The target is a Nudix hydrolase domain-containing protein from Saccharomycetales.

Target sequence: MTSEPRLKYTLGFIYCKENNKVLLLNRTKAPWMGKWNGVGGKLEPLETPLECIQRETLEETGLSISNYQGRGVLTWDVTNGDSTEIGGLYLFTAEVTLEQYHEYKTPLIFSREGILDWKDWAWAIHEDNLGIVDNIKLLFKSLLSSKEDDLYTVKYVDHSLVSWVHFPGRNLKYPF

Starting minibinder sequence: NSSGKIEVYAPKPLTLEEIIDTARYVIRYFKGQGMSKDEIIEIIIEFLEAAGLDDEELAEEIVDDIFQ

Backbone model:
């Protein structure tokens, strides 16, 4: 088996391009509790990132999504007091048809992890939006043109976002 | 963003200390990928410019410090 480093999480956004809707989950537990975010979760041993996001999507929404695209990685450097944590996640999007959008009625509580709802993409990226995770707002501005080899870095100090940086084409460490 | 340029966002203007701390994280990330020192210097020059610092000597100094 490989000893190569792996990021611990996946994050996926199901999107209907025809009407600019994105499926979001407002979780009841940390991490990302209380704000709208994508579907996803922690990789299991030997699971690929794609297998993880597909499993998590099925568990969290009941949807079997087979057309996820890798969109790069987001890594974080989180400093609280004297301690620093480094982590990250694999990014995915999947497009659904307008028919699939209409068949999936929301708002919905599927898995007791939280509330699923189709949100306007424009609402999600609105500058004044306090209901979505901060770095996700920034991510949405480039996510749909992002490639598997894109790198996003985010730095937090004492729970405050300090910087968000996009390095196109610089994810060489965490292949999908 | 499809132009391939590094983009930086900060809610408040970054202090010099914050820029250097971010650069150190980025250097360690790319060093861990096995990227060459010279290529990392080029990336850090571009990062500093995107963060509002046109200072190639500073980029070299920060990278040199991490590579010691």
């Amino acid at each position: 088996m490989t000893s190569e480093p792996r990021l611990k999480y996946t994050l996926g956004f199901i999107y209907c391009k025809e009407n600019n809707k994105v499926l979001l989950l407002n979780r009841t537990k940390a991490p990302w509790m209380g704000k709208w975010n994508g579907v996803g979760g922690k990789l299991e041993p030997l699971e690929t990132p794609l297998e993880c996001i597909q499993r998590e999507t099925l568990e969290e929404t009941g949807l079997s999504i087979s057309n996820y695209q890798g969109r790069g990685v987001l890594t974080w450097d989180v400093t609280n007091g004297d301690s620093t944590e480094i982590g990250g996640l694999y990014l995915f999007t999947a497009e659904v048809t307008l028919e699939q959008y209409h068949e999936y009625k929301t708002p919905l509580i599927f898995s007791r992890e939280g509330i699923l709802d189709w949100k306007d993409w424009a609402w999600a990226i609105h500058e004044d939006n306090l209901g979505i995770v901060d770095n996700i707002k920034l991510l949405f501005k480039s996510l749909l043109s992002s490639k598997e080899d894109d790198l996003y870095t985010v730095k937090y100090v004492d729970h405050s976002l300090v910087s968000w940086v996009h390095f196109p084409g610089r994810n060489l460490k965490y292949p999908f | 963003n499809s132009s391939g340029k590094i983009e930086v966002y900060a809610p408040k203007p970054l202090t010099l200390e914050e820029i250097i701390d971010t650069a150190r994280y980025v250097i360690r990330y790319f060093k861990g990928q096995g990227m060459s020192k010279d290529e990392i210097i080029e990336i850090i020059i571009e990062f500093l410019e995107a963060a509002g610092l046109d200072d190639e000597e500073l980029a070299e100094e920060i990278v040199d410090d991490i590579f010691q």

Every structure and outcome described here is a computed prediction, not an experimental result.

## Variant 1: I6E/E18D

The binder's Ile6, in a loop, rests on the target's Phe167, and its Glu18, in the first helix, lies against the target's Val162. The prediction for I6E/E18D is greatly reduced binding, so the starting design stays. No reliable bound arrangement emerges. A carboxylate may suit the aromatic ring poorly, and aspartate may fall short of Val162, but the two effects cannot be separated.

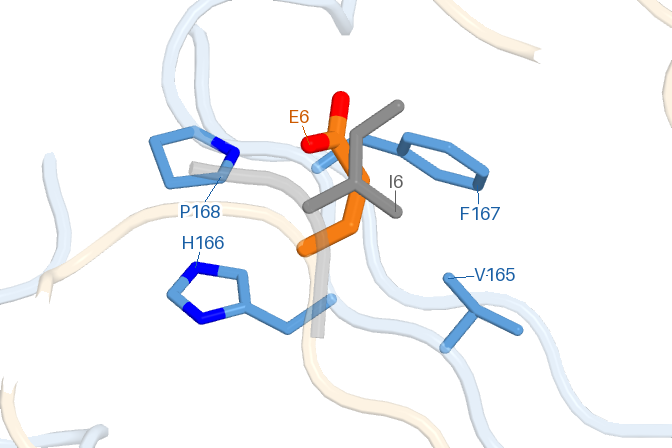
I6E, with the old side chain in gray, the new one in orange, and the target's Val165, His166, Phe167 and Pro168 in blue. Each close-up shows one of several predicted models, with close polar atoms joined by dashes; some don't hold up in repeat predictions, and the text doesn't count them.

## Variant 2: P11W/E18M

This pair replaces the binder's Pro11, a loop residue touching the target's Leu161, and Glu18, which meets the target's Val162. Modelling places P11W/E18M far below the best design so far, and it is dropped. Its position on the target is uncertain, so contacts cannot show which substitution is responsible.

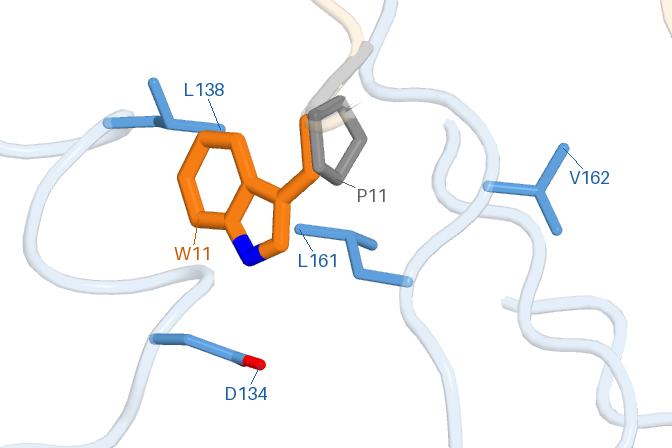
P11W beside the target's Asp134, Leu138, Leu161 and Val162.

## Variant 3: G4F/D21Q

Gly4, in the binder's opening loop, grazes the target's Pro168, while Asp21, in its first helix, just reaches the target's Lys155. With G4F/D21Q built in, the target is expected to find the binder a far looser partner, and neither substitution is kept. The complex cannot be modelled with confidence. Lost glycine flexibility and lost negative charge near the lysine are both possible causes.

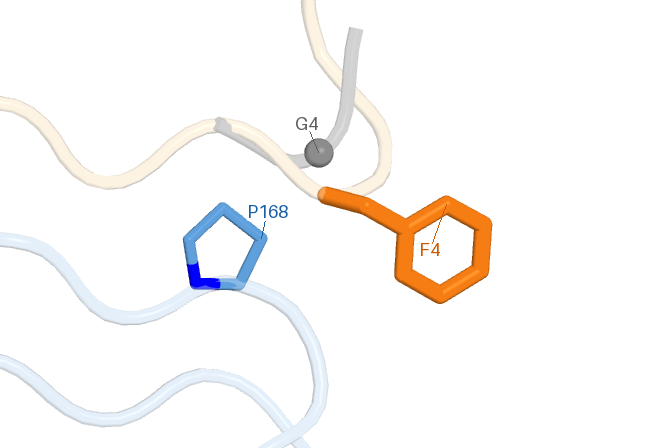
G4F near the target's Pro168.

## Variant 4: K5P

The binder's loop residue Lys5 makes only glancing contact with the target's His166 and Pro168. K5P is predicted to weaken binding sharply and is discarded. No dependable binding mode appears. Proline restricts the backbone and lacks an amide hydrogen, which may disturb the approach to the binder strand that pairs with the target.

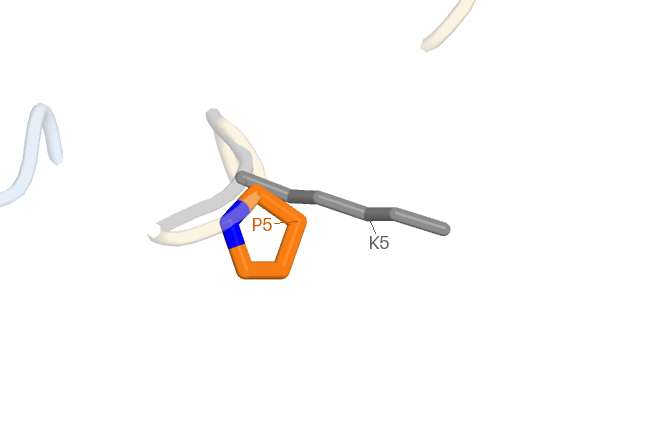
K5P, with no target residue close enough to be drawn.

## Variant 5: A10I

Ala10 follows the binder's strand and brushes the target's Val162. Modelled against the target, A10I ranks far below the best design so far and is set aside. Its placement is unresolved, though a bulky, branched side chain may be hard to accommodate at the end of the strand.

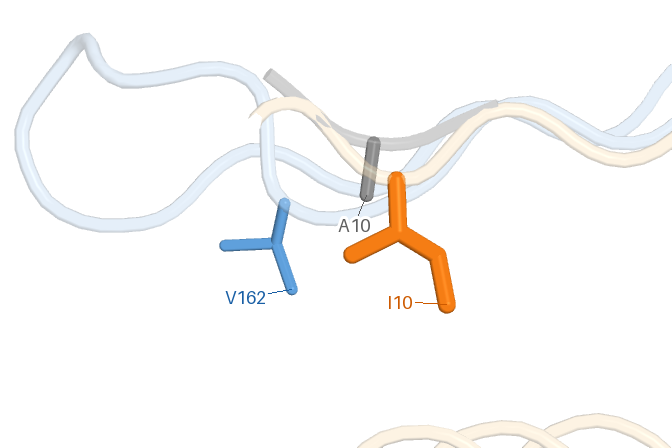
A10I next to the target's Val162.

## Variant 6: I43S

Ile43, in the binder's second helix, lies against the target's Phe167 and Arg170. I43S makes the binder a looser predicted partner and is not retained. Ser43 hydrogen-bonds to Arg170 but gives up the packing, and several contacts shift elsewhere. The polar bond probably does not repay the lost nonpolar cover over Phe167.

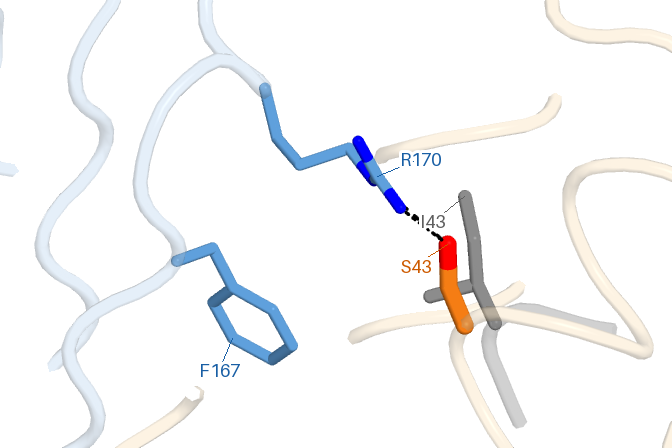
I43S with the target's Phe167 and Arg170.

## Variant 7: E18F

Here the binder's helical Glu18, which leans on the target's Val162, changes alone. The prediction for E18F is a large loss of binding, so the starting design remains. No trustworthy complex is available to explain it. Aspartate and methionine also fare badly here, although in paired substitutions, which suggests that both the length and the charge of glutamate may matter.

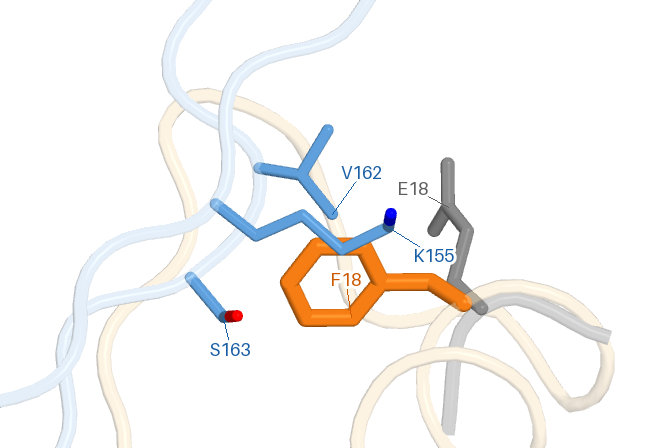
E18F laid onto the earlier design's pose, with the target's Lys155, Val162 and Ser163.

## Variant 8: Y9D/E56P

Tyr9, on the binder's strand, touches the target's Leu138, Leu161 and Trp164 and shares a backbone hydrogen bond with Trp164. Glu56, in the binder's third helix, has no lasting target contact. Modelling puts Y9D/E56P above the best design so far, and both substitutions are carried forward.

Asp9 loses the Leu161 contact, keeps the others and forms a salt bridge with the target's Lys141. That charge pairing is a plausible source of the gain. Pro56 makes no steady contact either, but an effect through the binder's fold cannot be excluded.

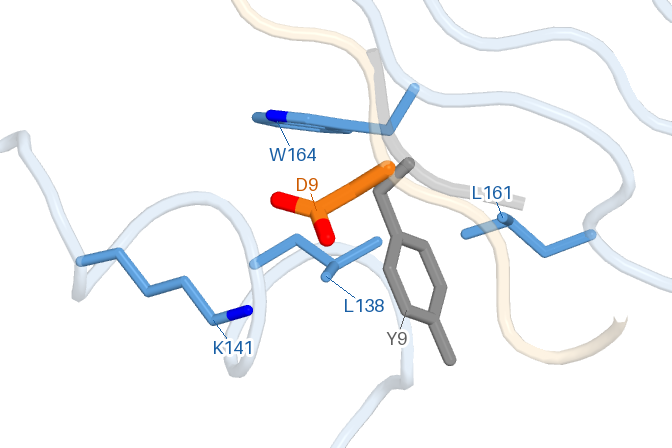
Y9D among the target's Leu138, Lys141, Leu161 and Trp164.

## Variant 9: E7T

The binder's strand residue Glu7 pairs backbone to backbone with the target's His166. With E7T, the target is expected to find a tighter partner, and this becomes the best design so far. Thr7 keeps the same hydrogen bond, while the binder's Gln33 loses one to the backbone of the target's Lys173. The contacts do not explain the gain, but threonine's preference for strands may steady the pairing.

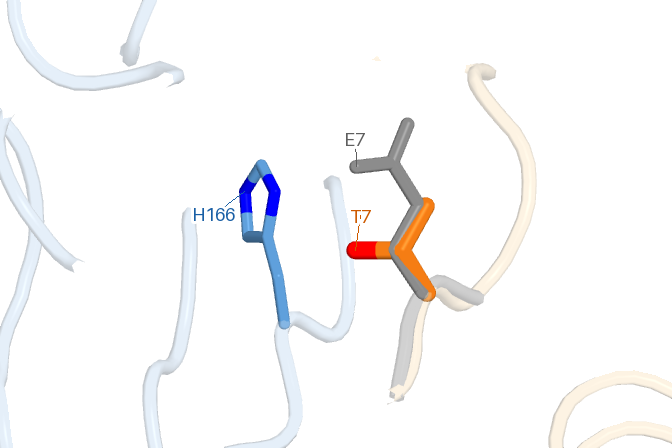
E7T alongside the target's His166.

## Variant 10: A10G/Y25R

The binder's loop residue Ala10 skims the target's Val162. Tyr25, in its first helix, hydrogen-bonds to the target's Thr75 and rests on Asp77, Ile86 and Thr153. A10G/Y25R is predicted to reduce binding and is dropped.

Arg25 forms a salt bridge with Asp77 but sits near the like charge of the target's Lys155, and Gly10 only grazes the target's Leu161. The binder's Gln33 gains contacts, while its Thr22 loses a hydrogen bond to the target's Ser163. Lost aromatic packing, charge repulsion or a more flexible loop could each outweigh the new salt bridge.

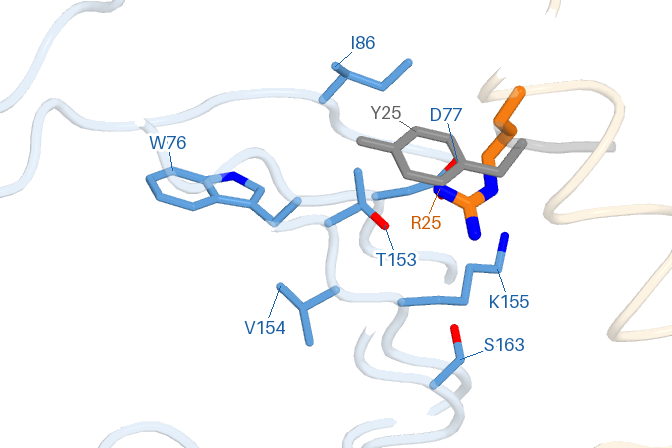
Y25R with target residues including Asp77, Ile86, Thr153 and Lys155.

## Variant 11: Y29V

Tyr29, in the binder's first helix, presses against the target's Thr75, Leu151 and Tyr174. In the predictions Y29V stands far above the best design so far and takes its place. Val29 only lightly touches the target's Thr75, Leu151 and Thr153. Nearby, however, the binder's Gly32 backbone gains a hydrogen bond to the target's Lys173, and its Gln33 bonds to the target's backbone at Arg170 and Leu172. A compact nonpolar side chain may let the end of the helix settle against this target loop.

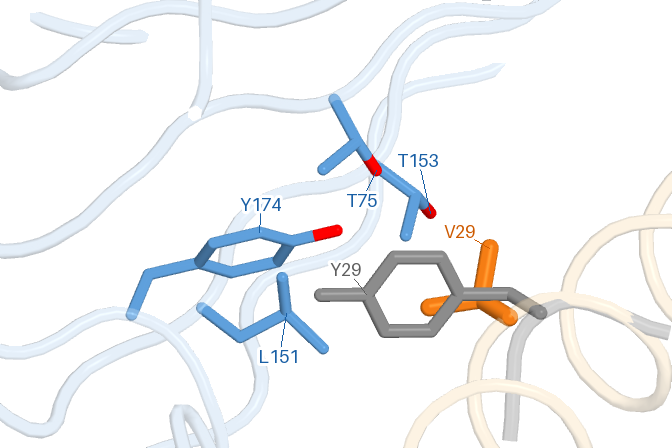
Y29V facing the target's Thr75, Leu151, Thr153 and Tyr174.

## Variant 12: M35L

Met35, in the loop after the binder's first helix, has marginal contact with the target's Arg170 and Leu172. M35L leaves the binder an essentially unchanged partner in the predictions, so methionine stays. Leu35 does settle against Leu172, but this contact apparently adds little.

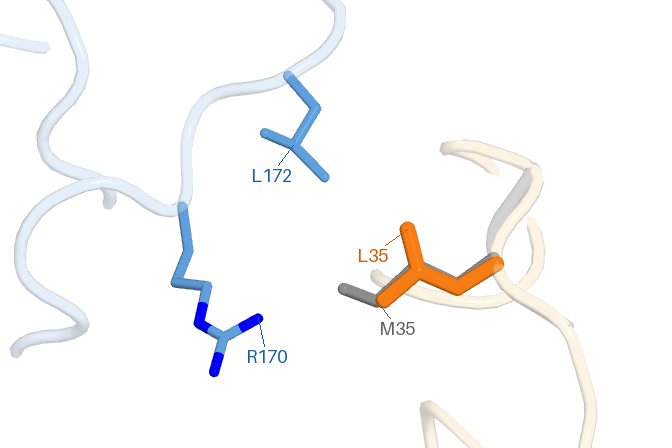
M35L near the target's Arg170 and Leu172.

## Variant 13: A10Y

The binder's Ala10, at the start of a loop, scarcely reaches the target's Val162. The prediction for A10Y is much weaker binding, and alanine is kept. Tyr10 merely brushes the target's Val162 and Ser163, and the binder's Tyr25 gains a hydrogen bond to the backbone of the target's Thr75. These contacts do not account for the loss, but together with A10I the result suggests that the position tolerates bulk poorly.

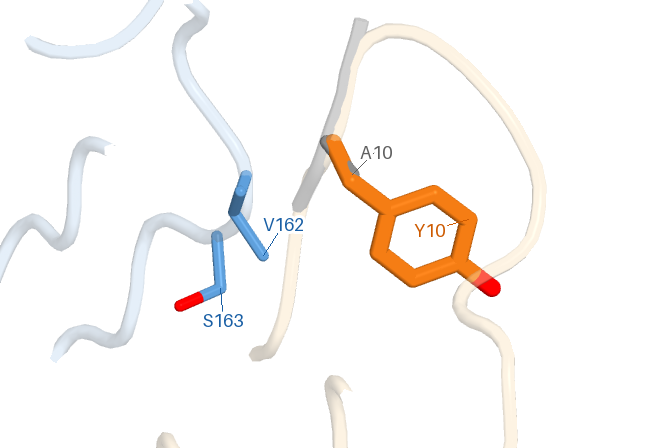
A10Y beside the target's Val162 and Ser163.

## Variant 14: P11F

The binder's loop residue Pro11 sits on the target's Leu161. Modelling places P11F about level with the best design so far, which stays. Phe11 keeps that contact and also reaches the target's Asp134, Lys137 and Leu138. The broader packing may only offset the loss of proline's rigidity.

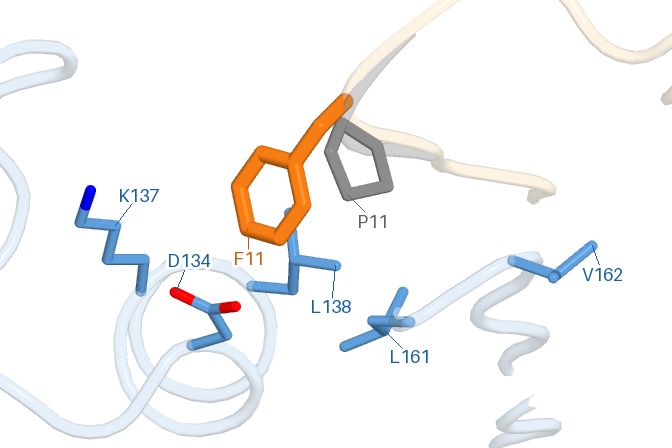
P11F with the target's Asp134, Lys137, Leu138, Leu161 and Val162.

## Variant 15: V29N

Val29, in the binder's first helix, lies in light contact with the target's Thr75, Leu151 and Thr153. If V29N is introduced, the target is expected to find a looser partner, so valine remains. Asn29 gains a hydrogen bond to Thr75. Since the two side chains are similar in size, the cost probably lies in placing a polar amide near Leu151.

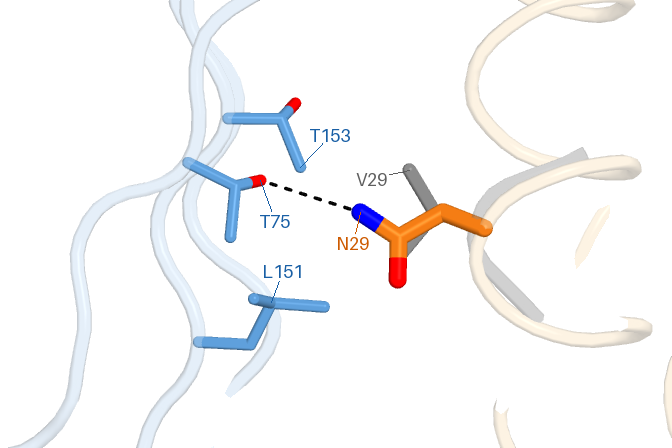
V29N facing the target's Thr75, Leu151 and Thr153.

## Variant 16: I6F

Ile6, just before the binder's strand, contacts the target's Phe167. I6F is predicted to leave binding about the same and is not adopted. Phe6 touches both Phe167 and the target's Arg170, but the binder's Ile43 loses its contact with Phe167. One nonpolar contact seems to be traded for another.

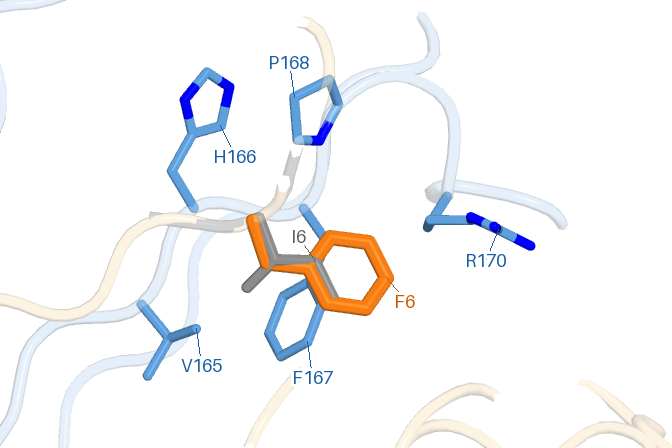
I6F with target residues including Phe167 and Arg170.

## Variant 17: K5M/E46R

Lys5, in the binder's opening loop, grazes the target's His166 and Pro168, and Glu46, in its second helix, just meets the target's Arg170. The computed ranking puts K5M/E46R far below the best design so far, and it is discarded. No convincing bound structure emerges. Arg46 might repel Arg170, but both variants that replace Lys5 fare badly, so either substitution could be responsible.

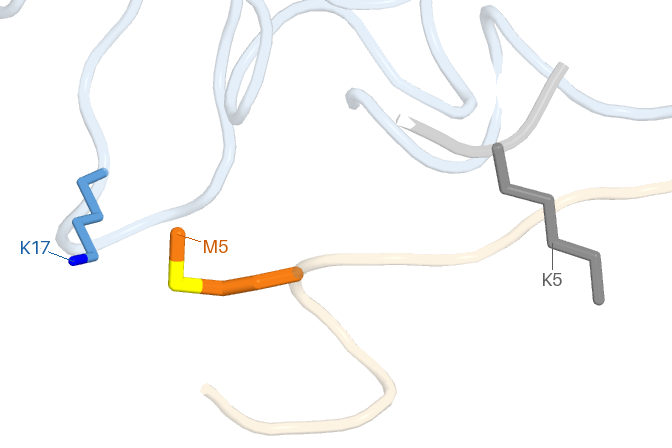
K5M laid onto the earlier design's pose, with the target's Lys17.

## Variant 18: V26W/Q33Y

Both positions lie in the binder's first helix. Val26 touches the target's Phe167, while Gln33 hydrogen-bonds to the target's backbone at Arg170 and Leu172 and lies along Leu172 and Lys173. V26W/Q33Y makes the binder a far looser predicted partner and is not kept.

Trp26 spreads over the target's Leu151, Thr153 and Phe167, and Tyr33 keeps the packing but loses the hydrogen bonds. The binder's Glu18 and Thr22 also lose their respective contacts with the target's Val162 and Ser163. The larger rings may displace the helix, though neither is tested alone.

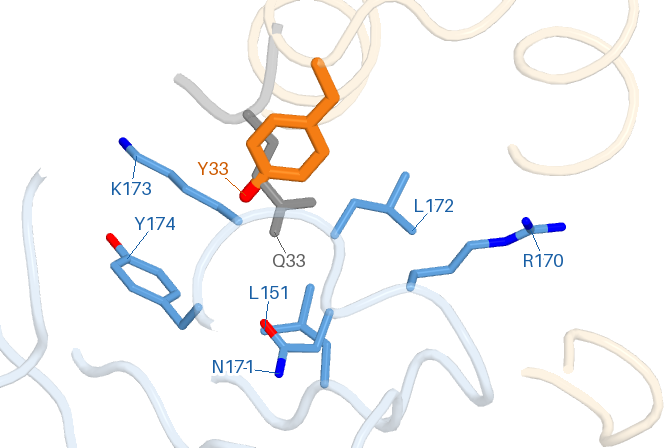
Q33Y with target residues including Arg170, Leu172 and Lys173.

## The final design

The best design overall is variant 11, which carries E7T/Y9D/Y29V/E56P. It ranks far above the starting design, and its interface is predicted with confidence.

Final sequence: NSSGKITVDAPKPLTLEEIIDTARYVIRVFKGQGMSKDEIIEIIIEFLEAAGLDDPELAEEIVDDIFQ

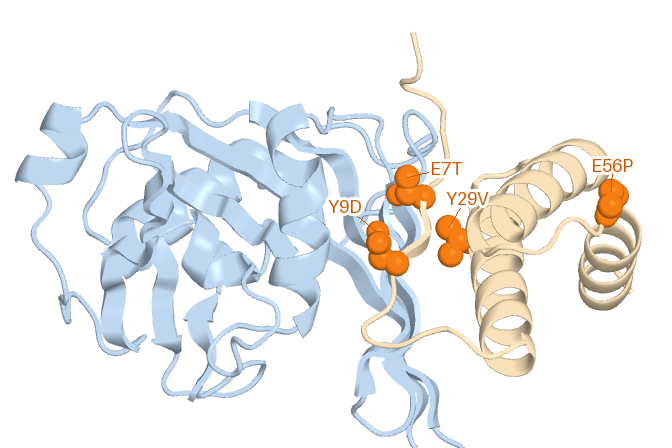
The whole final complex, with the target in pale blue, the binder in pale orange and the side chains that differ from the start as orange spheres.

## What this target wants from a binder

The predictions favor a short binder strand whose backbone pairs with the target's Trp164 and His166. Threonine suits position 7, Val8 covers the target's Val165, and Asp9, introduced together with Pro56, reaches the target's Lys141. The binder's Ile6, Val26, Phe30, Ile43 and Phe47 supply nonpolar cover for the patch formed by the target's Val165 and Phe167.

Along the binder's first helix, the favored design sets Glu18 against the target's Val162 and uses Thr22 and Tyr25 to hydrogen-bond to the target's Ser163 and Thr75, respectively. Position 29 does best with a compact nonpolar side chain, while Gly32 and Gln33 hydrogen-bond to the target loop spanning Arg170 to Lys173.

In the binder, the predictions disfavor proline at 5, bulk at 10, phenylalanine at 18, and small polar replacements at 29 and 43. Extra packing from positions 6, 11 and 35 brings no clear predicted benefit, so an added contact is best judged by what it costs the rest of the interface.